The target is a tail assembly chaperone, with this sequence: MKITVTLSNSEPIEVETTNPDRVRWDMTAAKHNWPKFTDAPFLGLTFLAWAALRRTGGYDGTWEQFSETDCLDIEADDPEAGEVEPDPTQSGLRLD

The starting binder is a nanobody, with this sequence: EVQLVESGGGVVQPGGSLRLSCAASGFTFLAYAMSWVRQAPGKGPEWVSSISGSGGRTLYADSVKGRFTISRDNSKNTLYLQMNSLRPEDTALYYCARDDSFFSKPSFDYSSQGTLVTVSS

Here is the predicted structure of the unmutated complex.
Amino acid sequence: MKITVTLSNSEPIEVETTNPDRVRWDMTAAKHNWPKFTDAPFLGLTFLAWAALRRTGGYDGTWEQFSETDCLDIEADDPEAGEVEPDPTQSGLRLD
Amino acid sequence: EVQLVESGGGVVQPGGSLRLSCAASGFTFLAYAMSWVRQAPGKGPEWVSSISGSGGRTLYADSVKGRFTISRDNSKNTLYLQMNSLRPEDTALYYCARDDSFFSKPSFDYSSQGTLVTVSS
């Protein structure tokens, strides 16, 4: 899944999320008692972008700095939903 | 369960070299930045070096820049620190840590027990 990140201090960045990033999300969300991805899609997408950027070396800041300050906008290019209508209980997990 | 097991410490003369290794298991190694931290006798922990999950970005403390090289082999789940031109002030317990970078930088959620490096003058 490709995510475009708009940052406060630089040009937008594209990053590819991978299954390691999704596993990191699952472990992190469980550790912090965060909502499921489908219940908090912006939290989930923002985390995946941050984790992928940290993994690839494209961003050096903490999750707190990224999520609260540096990340101004997030756009995922591959919704995987096709024609399906939104369902708040539907999982937004990786679809590769 | 997350495990980090380091090796490669020992006694070396000034100007010598050592290579430290850290074997990781129990997590998706590729997804996490990793760091080396050292603690000299009577002092607090000092960050030494970090490497991104893919290995594409490395960072070094000024005190070791140009002398130490961090690397990783993701196919072997292993982190390395090549230490060259060692000095007596490099004497410390060296340990590897997984960097979650959540609230502070650095932020380590798991670390190894450490391996002693002694540089005798």
């Amino acid at each position: 899944m490709k995510i475009t990140v708009t940052l406060s201090n630089s040009e937008p960045i594209e990053v590819e999320t991978t299954n390691p990033d999704r596993v990191r999300w699952d472990m992190t969300a469980a550790k912090h008692n965060w909502p499921k991805f489908t219940d908090a899609p912006f939290l989930g997408l923002t985390f995946l972008a941050w984790a992928a950027l940290r993994r690839t070396g494209g961003y050096d800041g903490t999750w707190e700095q990224f999520s609260e300050t540096d990340c101004l906008d997030i756009e995922a290019d591959d919704p995987e939903a096709g024609e399906v209508e939104p369902d708040p209980t539907q999982s937004g997990l990786r679809l590769d | 369960e997350v495990q980090l097991v380091e090796s490669g410490g020992g006694v070396v003369q000034p100007g010598g070299s050592l290579r430290l290794s850290c074997a990781a298991s129990g997590f998706t190694f590729l997804a996490y930045a990793m760091s080396w931290v050292r603690q000299a006798p009577g002092k607090g922990p000092e960050w030494v070096s970090s490497i991104s999950g893919s290995g594409g970005r490395t960072l070094y403390a000024d005190s070791v820049k140009g002398r130490f090289t961090i690397s990783r082999d993701n196919s072997k789940n292993t982190l390395y620190l090549q230490m060259n031109s060692l000095r007596p002030e490099d004497t410390a317990l060296y340990y590897c840590a997984r960097d979650d970078s959540f609230f502070s930088k650095p932020s380590f959620d798991y670390s190894s027990q450490g391996t002693l490096v002694t540089v005798s003058s």

Every structure and effect described here comes from computation, and none from experiment.

## Trial 1: Y32E

We begin with Y32E, which puts an acid in place of a binder tyrosine that rests against the target's Arg24. The variant is a poorer predicted binder, so the starting design remains the current lead. You might expect glutamate to pair with arginine, but the variant cannot be placed reliably on the target, and we have no contacts to explain the result.

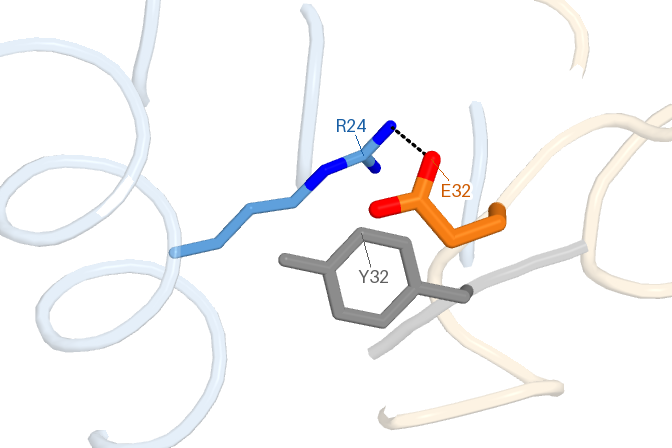
Y32E beside the target's Arg24, with the old side chain in gray, the new one in orange and the target in blue. Only one of the repeated predictions is pictured each time, with dashes for its possible hydrogen bonds; only those that persist from model to model count as bonds in the text.

## Trial 2: T28P

In the same binder loop, T28P changes a threonine that touches the target's Pro20. The modelled interaction gets much stronger, and this becomes the current lead.

The new proline lies against the target's Pro20, Val23 and Arg24, all helical residues. Elsewhere, binder Phe27 now meets target Met27, and binder Asp109 forms a salt bridge with target Lys31. Proline offers a nonpolar ring and restricts the backbone, so it may both cover the helix and hold the loop in a suitable shape.

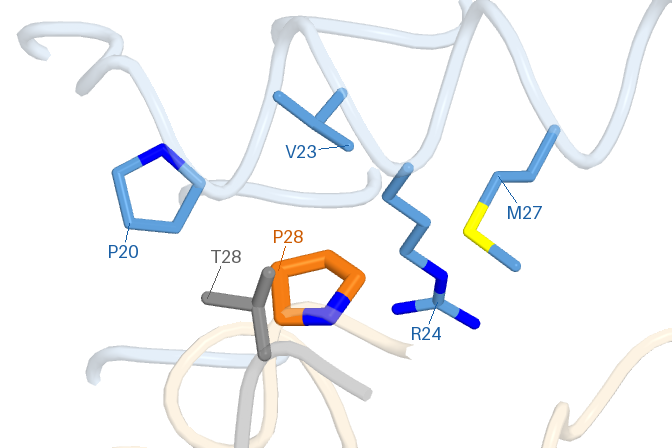
T28P with the target's Pro20, Val23, Arg24 and Met27.

## Trial 3: F102Q

Now to the binder's third loop, for F102Q. Phe102 sits among the target's Thr28, His32, Trp34 and Trp63, while its backbone hydrogen-bonds to those of Trp63 and Glu64. Predicted binding is greatly reduced, and we keep the phenylalanine.

Glutamine makes a hydrogen bond to target His32 and touches Trp50 and Trp63, but the backbone pairing at this position is gone. A polar amide is probably a poor match for a pocket lined with aromatic rings.

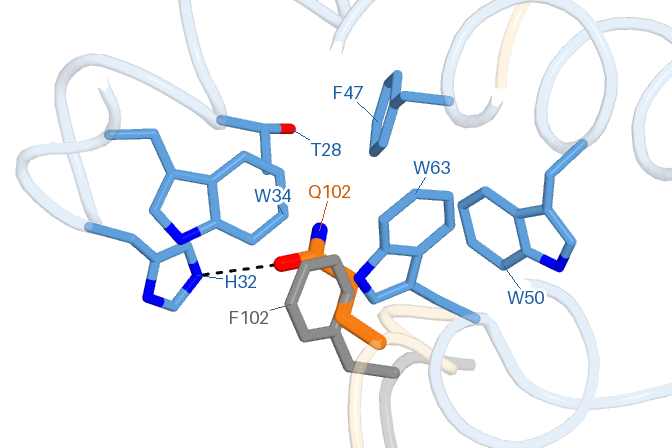
F102Q among the target's Thr28, His32, Trp34, Phe47, Trp50 and Trp63.

## Trial 4: F27L+S54G+D99L

F27L+S54G+D99L involves all three binding loops. Binder Phe27 leans on target Met27, binder Ser54 hydrogen-bonds to the backbone of target Arg55, and binder Asp99 only grazes target Arg24. This is a much poorer predicted binder, and we leave it behind.

No trustworthy arrangement of the complex emerges. Glycine removes a hydrogen-bonding hydroxyl and may loosen its loop, but we cannot separate that from the other mutations.

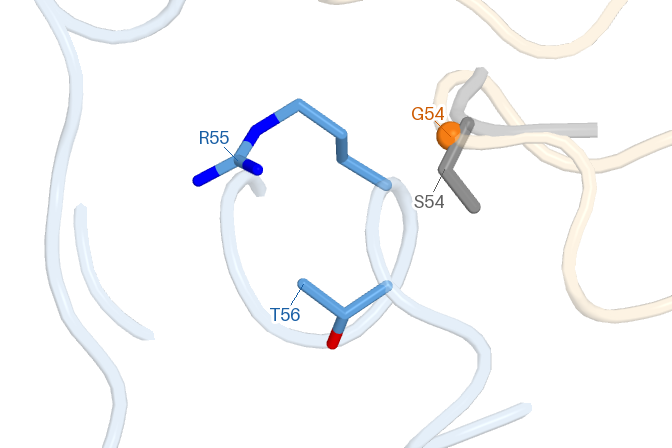
S54G next to the target's Arg55 and Thr56.

## Trial 5: D100E+S101M+D109E

Next comes D100E+S101M+D109E. The backbone of binder Asp100 hydrogen-bonds to target Arg24, and binder Asp109 pairs with target Lys31. Binder Ser101 touches the target's Trp50, hydrogen-bonds to its Arg54 and pairs backbones with its Trp63. Together the mutations are predicted to weaken binding, so none is kept.

Methionine reaches into the target's aromatic pocket, and Glu109 retains the salt bridge. However, Glu100 makes no lasting contact, and binder Leu30 comes away from target Pro20 and Arg55. The added packing may come at the expense of the surrounding fit.

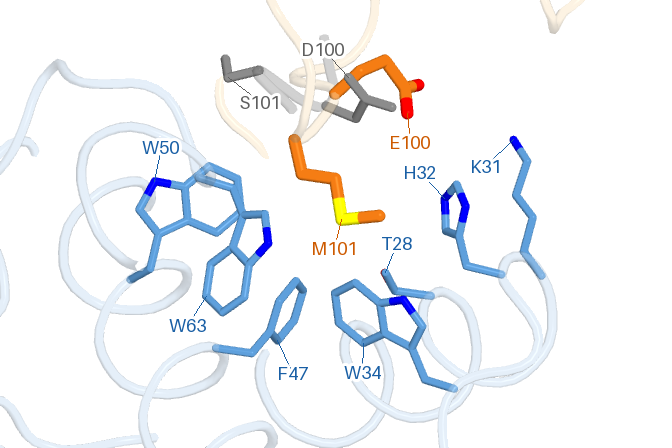
S101M and D100E with target residues including His32, Trp34, Phe47, Trp50 and Trp63.

## Trial 6: F102H

F102H puts a smaller, more polar ring where binder Phe102 meets the target's Thr28, His32, Trp34 and Trp63. The modelled interaction gets far weaker, and the current lead stands.

Histidine hydrogen-bonds to target His32 and still touches Trp63, but it loses Thr28, Trp34 and the backbone pairing. As with glutamine, a new hydrogen bond apparently cannot make up for lost nonpolar packing.

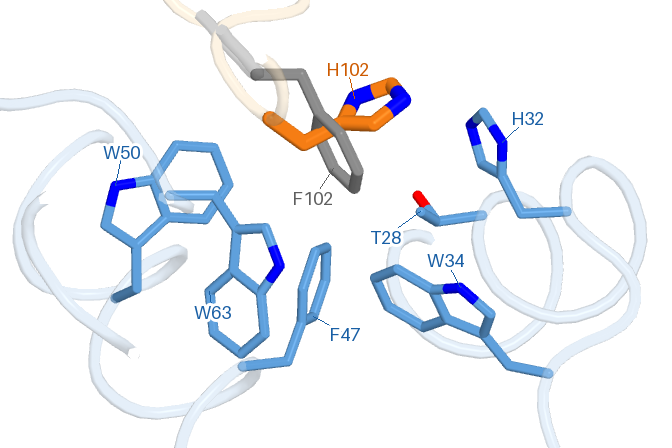
F102H surrounded by the target's Thr28, His32, Trp34, Phe47, Trp50 and Trp63.

## Trial 7: G26T+R98S+D100E

Consider G26T+R98S+D100E. Binder Gly26 just brushes target Met27, binder Arg98 sits near the similarly charged target Lys31, and binder Asp100 has its backbone bond to target Arg24. The combination is expected to hurt a great deal and is dropped.

Serine removes the apparent repulsion but finds no stable partner, while Thr26 stays marginal. Glu100 loses the backbone bond, and binder Ser101 lets go of target Trp50 and Arg54. Both trials containing D100E fare poorly, which suggests a disturbed third loop, though neither isolates that mutation.

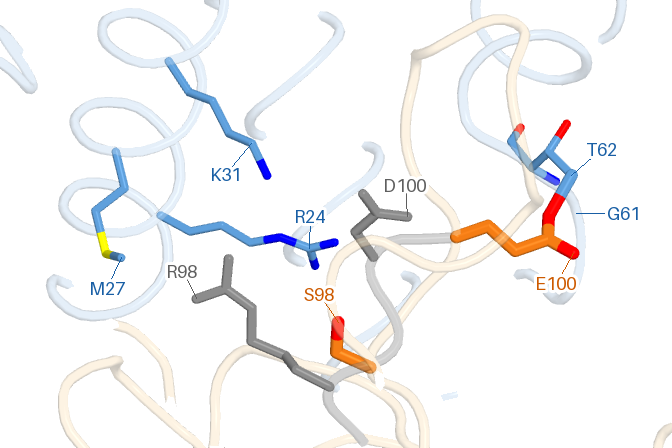
D100E and R98S with the target's Arg24, Met27, Lys31, Gly61 and Thr62.

## Trial 8: P28A+R57K+K105H

With P28A+R57K+K105H we change the binder's proline on target Pro20, Val23 and Arg24, along with its Arg57 and Lys105, which both engage target Asp60. Predicted binding is sharply reduced, so we carry none of these forward.

Lys57 preserves a salt bridge to that aspartate, while His105 hardly reaches the target. Alanine touches only Pro20, and binder Phe27 loses target Met27. This undoes much of the packing that came with proline, making P28A a plausible contributor.

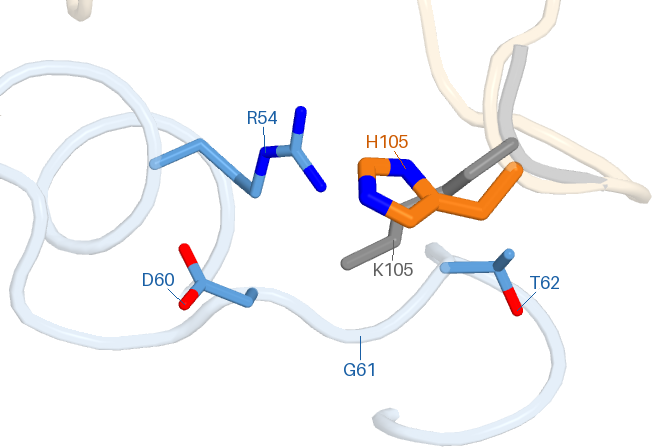
K105H near the target's Arg54, Asp60, Gly61 and Thr62.

## Trial 9: D109E

Here is D109E alone, lengthening the binder acid that pairs with target Lys31. It is predicted to weaken binding, and aspartate stays.

This time glutamate holds no consistent contact, and binder Phe102 loses its backbone bond to target Trp63. Since Glu109 does make the salt bridge in trial 5, it can reach, but its extra length and flexibility may suit the surrounding loop less well.

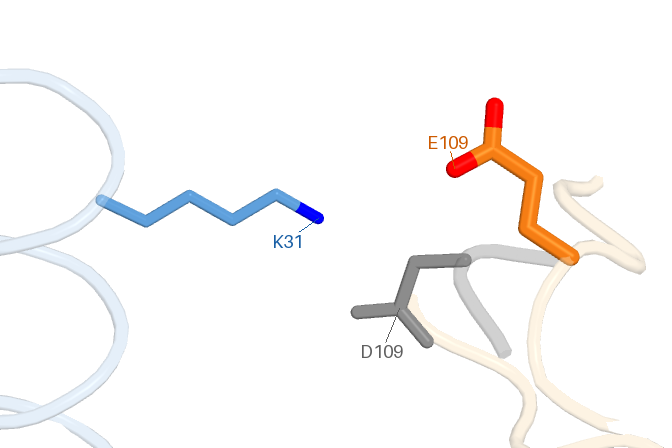
D109E and the target's Lys31.

## Trial 10: F27V+S101L+F103Q

F27V+S101L+F103Q replaces the binder's phenylalanines on target Met27 and Glu64, plus its serine against target Trp50, Arg54 and Trp63. The result is a far poorer predicted binder, which we set aside.

Val27 and Gln103 make only glancing contact. Leu101 enters the aromatic pocket, much as methionine does in trial 5, and again binder Leu30 and the backbone at position 100 lose their contacts. Bulk at 101 may shift the binder, although removing the rings could matter as much.

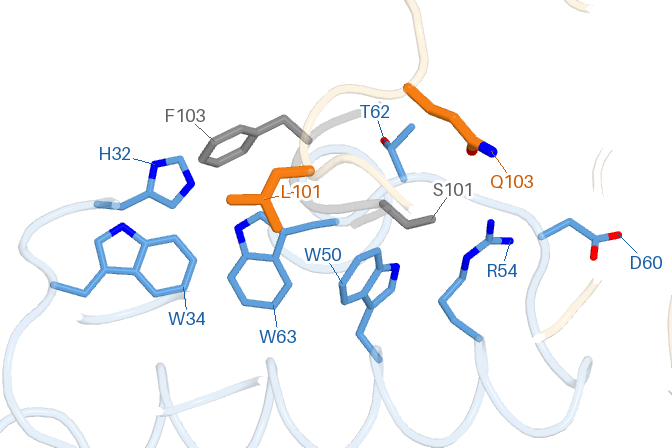
S101L and F103Q, with the old binder laid onto the new pose, near target residues including Trp34, Trp50, Thr62 and Trp63.

## Trial 11: A31R

Back in the first loop, A31R changes a binder alanine that lies against target Pro20 and Arg24 and hydrogen-bonds to the latter through its backbone. The modelled interaction gets much weaker, so alanine remains.

The variant's placement is too uncertain for us to read contacts. A reasonable guess is that a long, positive side chain lacks room here and is repelled by the target's Arg24.

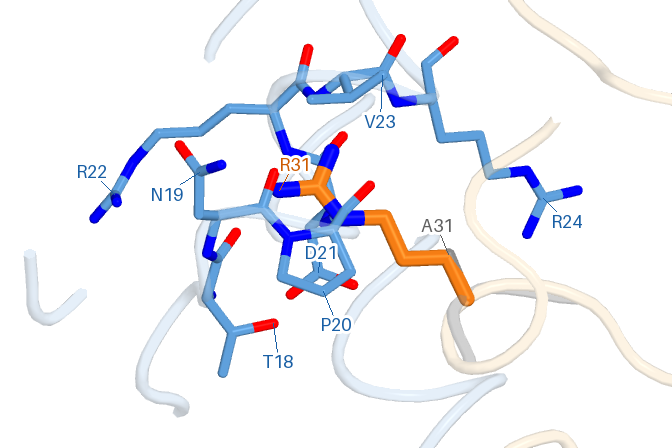
A31R, with the variant laid onto the earlier design's pose, beside target residues Thr18 through Arg24.

## Trial 12: L30Q+A33W

Now take L30Q+A33W. Binder Leu30 contacts the target's Pro20 and Arg55, while binder Ala33 scarcely reaches its Arg54. Predicted binding is improved, and both mutations join the current lead.

Gln30 keeps only the Pro20 contact. Tryptophan lies against target Arg54 and hydrogen-bonds to its backbone. A broad indole ring suits an arginine side chain, so this is a likely source of the gain, but the two mutations are not tested apart.

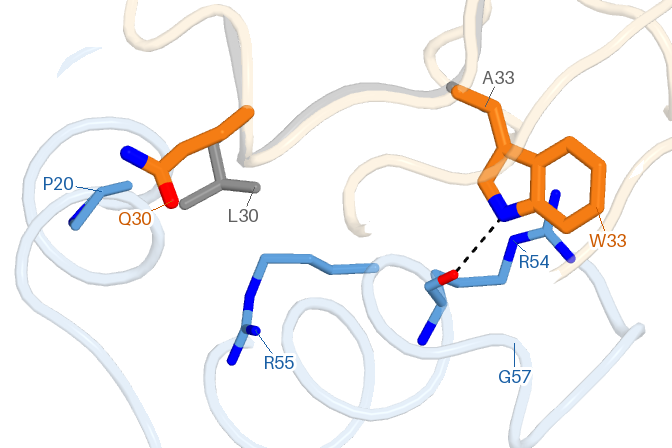
L30Q and A33W with the target's Pro20, Arg54, Arg55 and Gly57.

## Trial 13: K105S

K105S shortens a binder lysine that touches the target's Asp60 and Thr62, hydrogen-bonds to the Asp60 backbone and sits near the positive Arg54. Predicted binding is essentially unchanged, and the current lead keeps its lysine.

Serine only skims those residues. Perhaps lost contacts and relieved repulsion cancel, or perhaps this position contributes little.

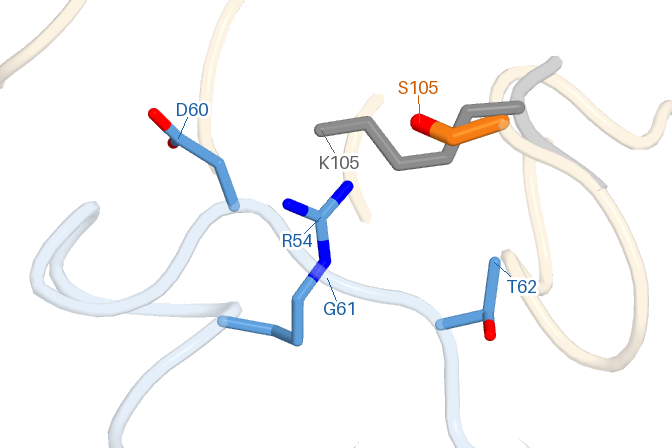
K105S alongside the target's Arg54, Asp60, Gly61 and Thr62.

## Trial 14: Q30E+Y32V+F103K

In Q30E+Y32V+F103K, the original binder residues rest on target Pro20, Arg24 and Glu64, respectively. The set is predicted to weaken binding substantially and goes no further.

Glu30 and Val32 keep the same partners, while Lys103 is only loosely near target Thr62 and Glu64. These modest contact changes do not fully explain so large a drop. The missing aromatic surfaces at 32 and 103 may be part of it.

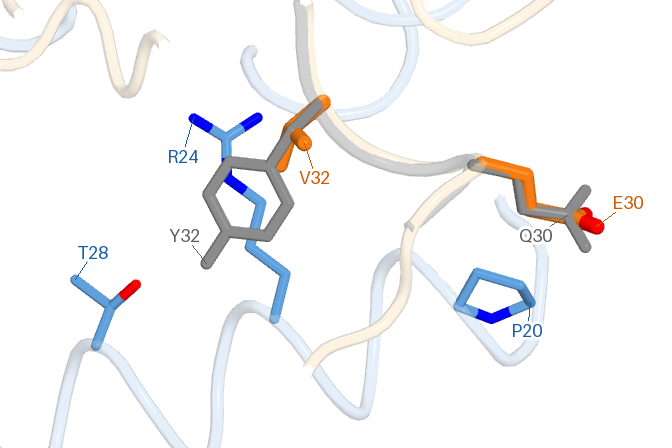
Q30E and Y32V with the target's Pro20, Arg24 and Thr28.

## Trial 15: G26A+S52T+F102M

We turn to G26A+S52T+F102M. Binder Gly26 grazes target Met27, binder Ser52 lightly touches target Arg54, Arg55 and Gly57, and binder Phe102 occupies the aromatic pocket. This is a better predicted binder, and it becomes the current lead.

Ala26 and Thr52 remain peripheral. Methionine keeps the backbone pairing and contacts the target's Thr28, Trp34, Phe47, Trp50 and Trp63, while binder Phe103 takes over the contact with target His32. Unlike glutamine and histidine, methionine is nonpolar, and its flexibility may let it follow the pocket's shape. Still, the gain belongs to the three mutations together.

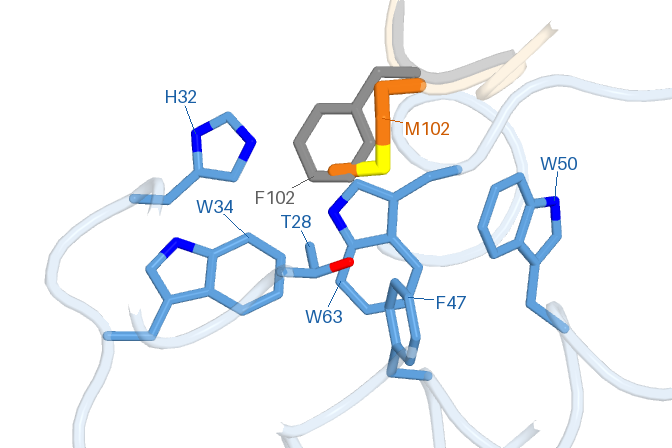
F102M amid the target's Thr28, His32, Trp34, Phe47, Trp50 and Trp63.

## Trial 16: R57N+S101G

R57N+S101G alters the binder's Arg57, which bonds to the backbone of target Gly57 and forms a salt bridge with target Asp60, and its Ser101, which meets target Trp50, Arg54 and Trp63. The modelled interaction stays about as strong, and the current lead holds.

Asparagine gives up the salt bridge, and glycine retains only the backbone bond to Trp63. New salt bridges, from binder Asp99 to target Arg54 and from binder Lys105 to target Asp60, may compensate.

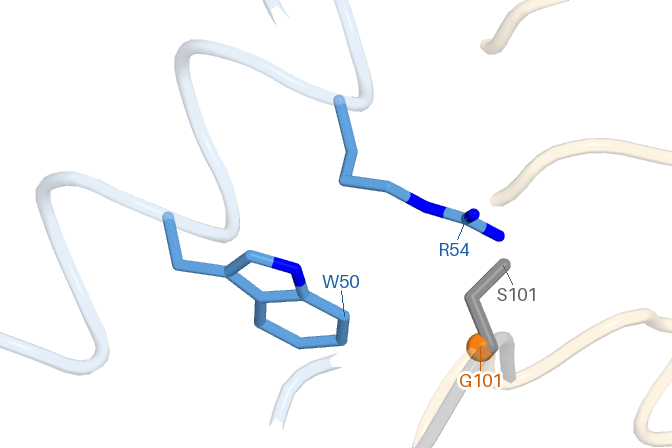
S101G beside the target's Trp50 and Arg54.

## Trial 17: W33E+R57G

W33E+R57G replaces the binder's tryptophan on target Arg54 and its arginine on target Gly57 and Asp60. Predicted binding is roughly unchanged, so neither mutation is adopted.

The new glycine has no persistent contact, but Glu33 forms a salt bridge with target Arg54. Charge pairing may stand in for ring packing, and the binder's Arg57 again looks dispensable.

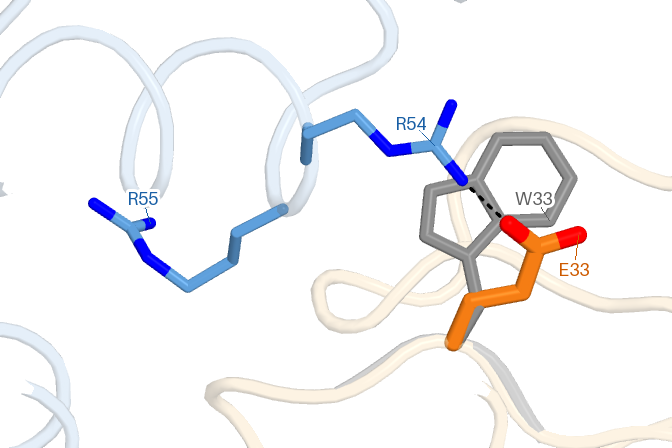
W33E with the target's Arg54 and Arg55.

The best design overall comes from trial 15 and carries G26A+T28P+L30Q+A33W+S52T+F102M. It is a far better predicted binder than the start, and its interface is modelled with confidence.

Its sequence is: EVQLVESGGGVVQPGGSLRLSCAASAFPFQAYWMSWVRQAPGKGPEWVSSITGSGGRTLYADSVKGRFTISRDNSKNTLYLQMNSLRPEDTALYYCARDDSMFSKPSFDYSSQGTLVTVSS

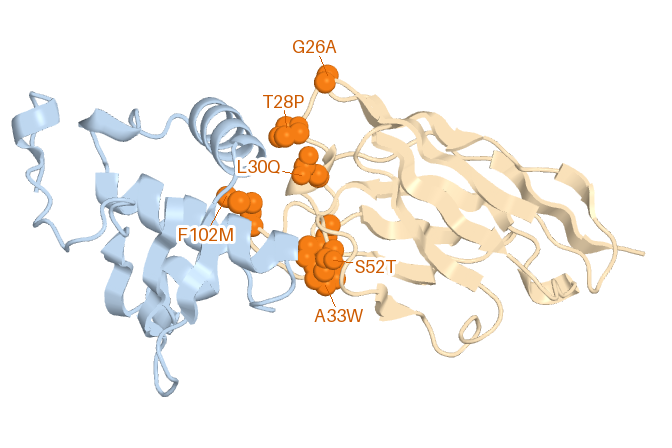
The whole final complex, with the target in pale blue, the binder in pale orange and the side chains that differ from the start as orange spheres.

So what does this target want? Along its helix at Pro20, Val23 and Arg24, the predictions favor proline at binder position 28, the clearest single gain, with a small alanine at 31 and tyrosine at 32. In its aromatic pocket, they favor a nonpolar methionine or phenylalanine at binder position 102, with the backbones of 101 and 102 paired to the target around Trp63 and Glu64. Its Arg54 appears to accept tryptophan or glutamate at binder position 33, and its Lys31 is better served by aspartate than glutamate at 109.

Binder positions 57 and 105 seem more forgiving. The predictions argue against polar side chains at 102, arginine at 31 and glutamate at 32. More tentatively, since the evidence comes from combined mutations, they favor keeping the binder's Asp100 and its rings at 27 and 103, and avoiding bulk at 101.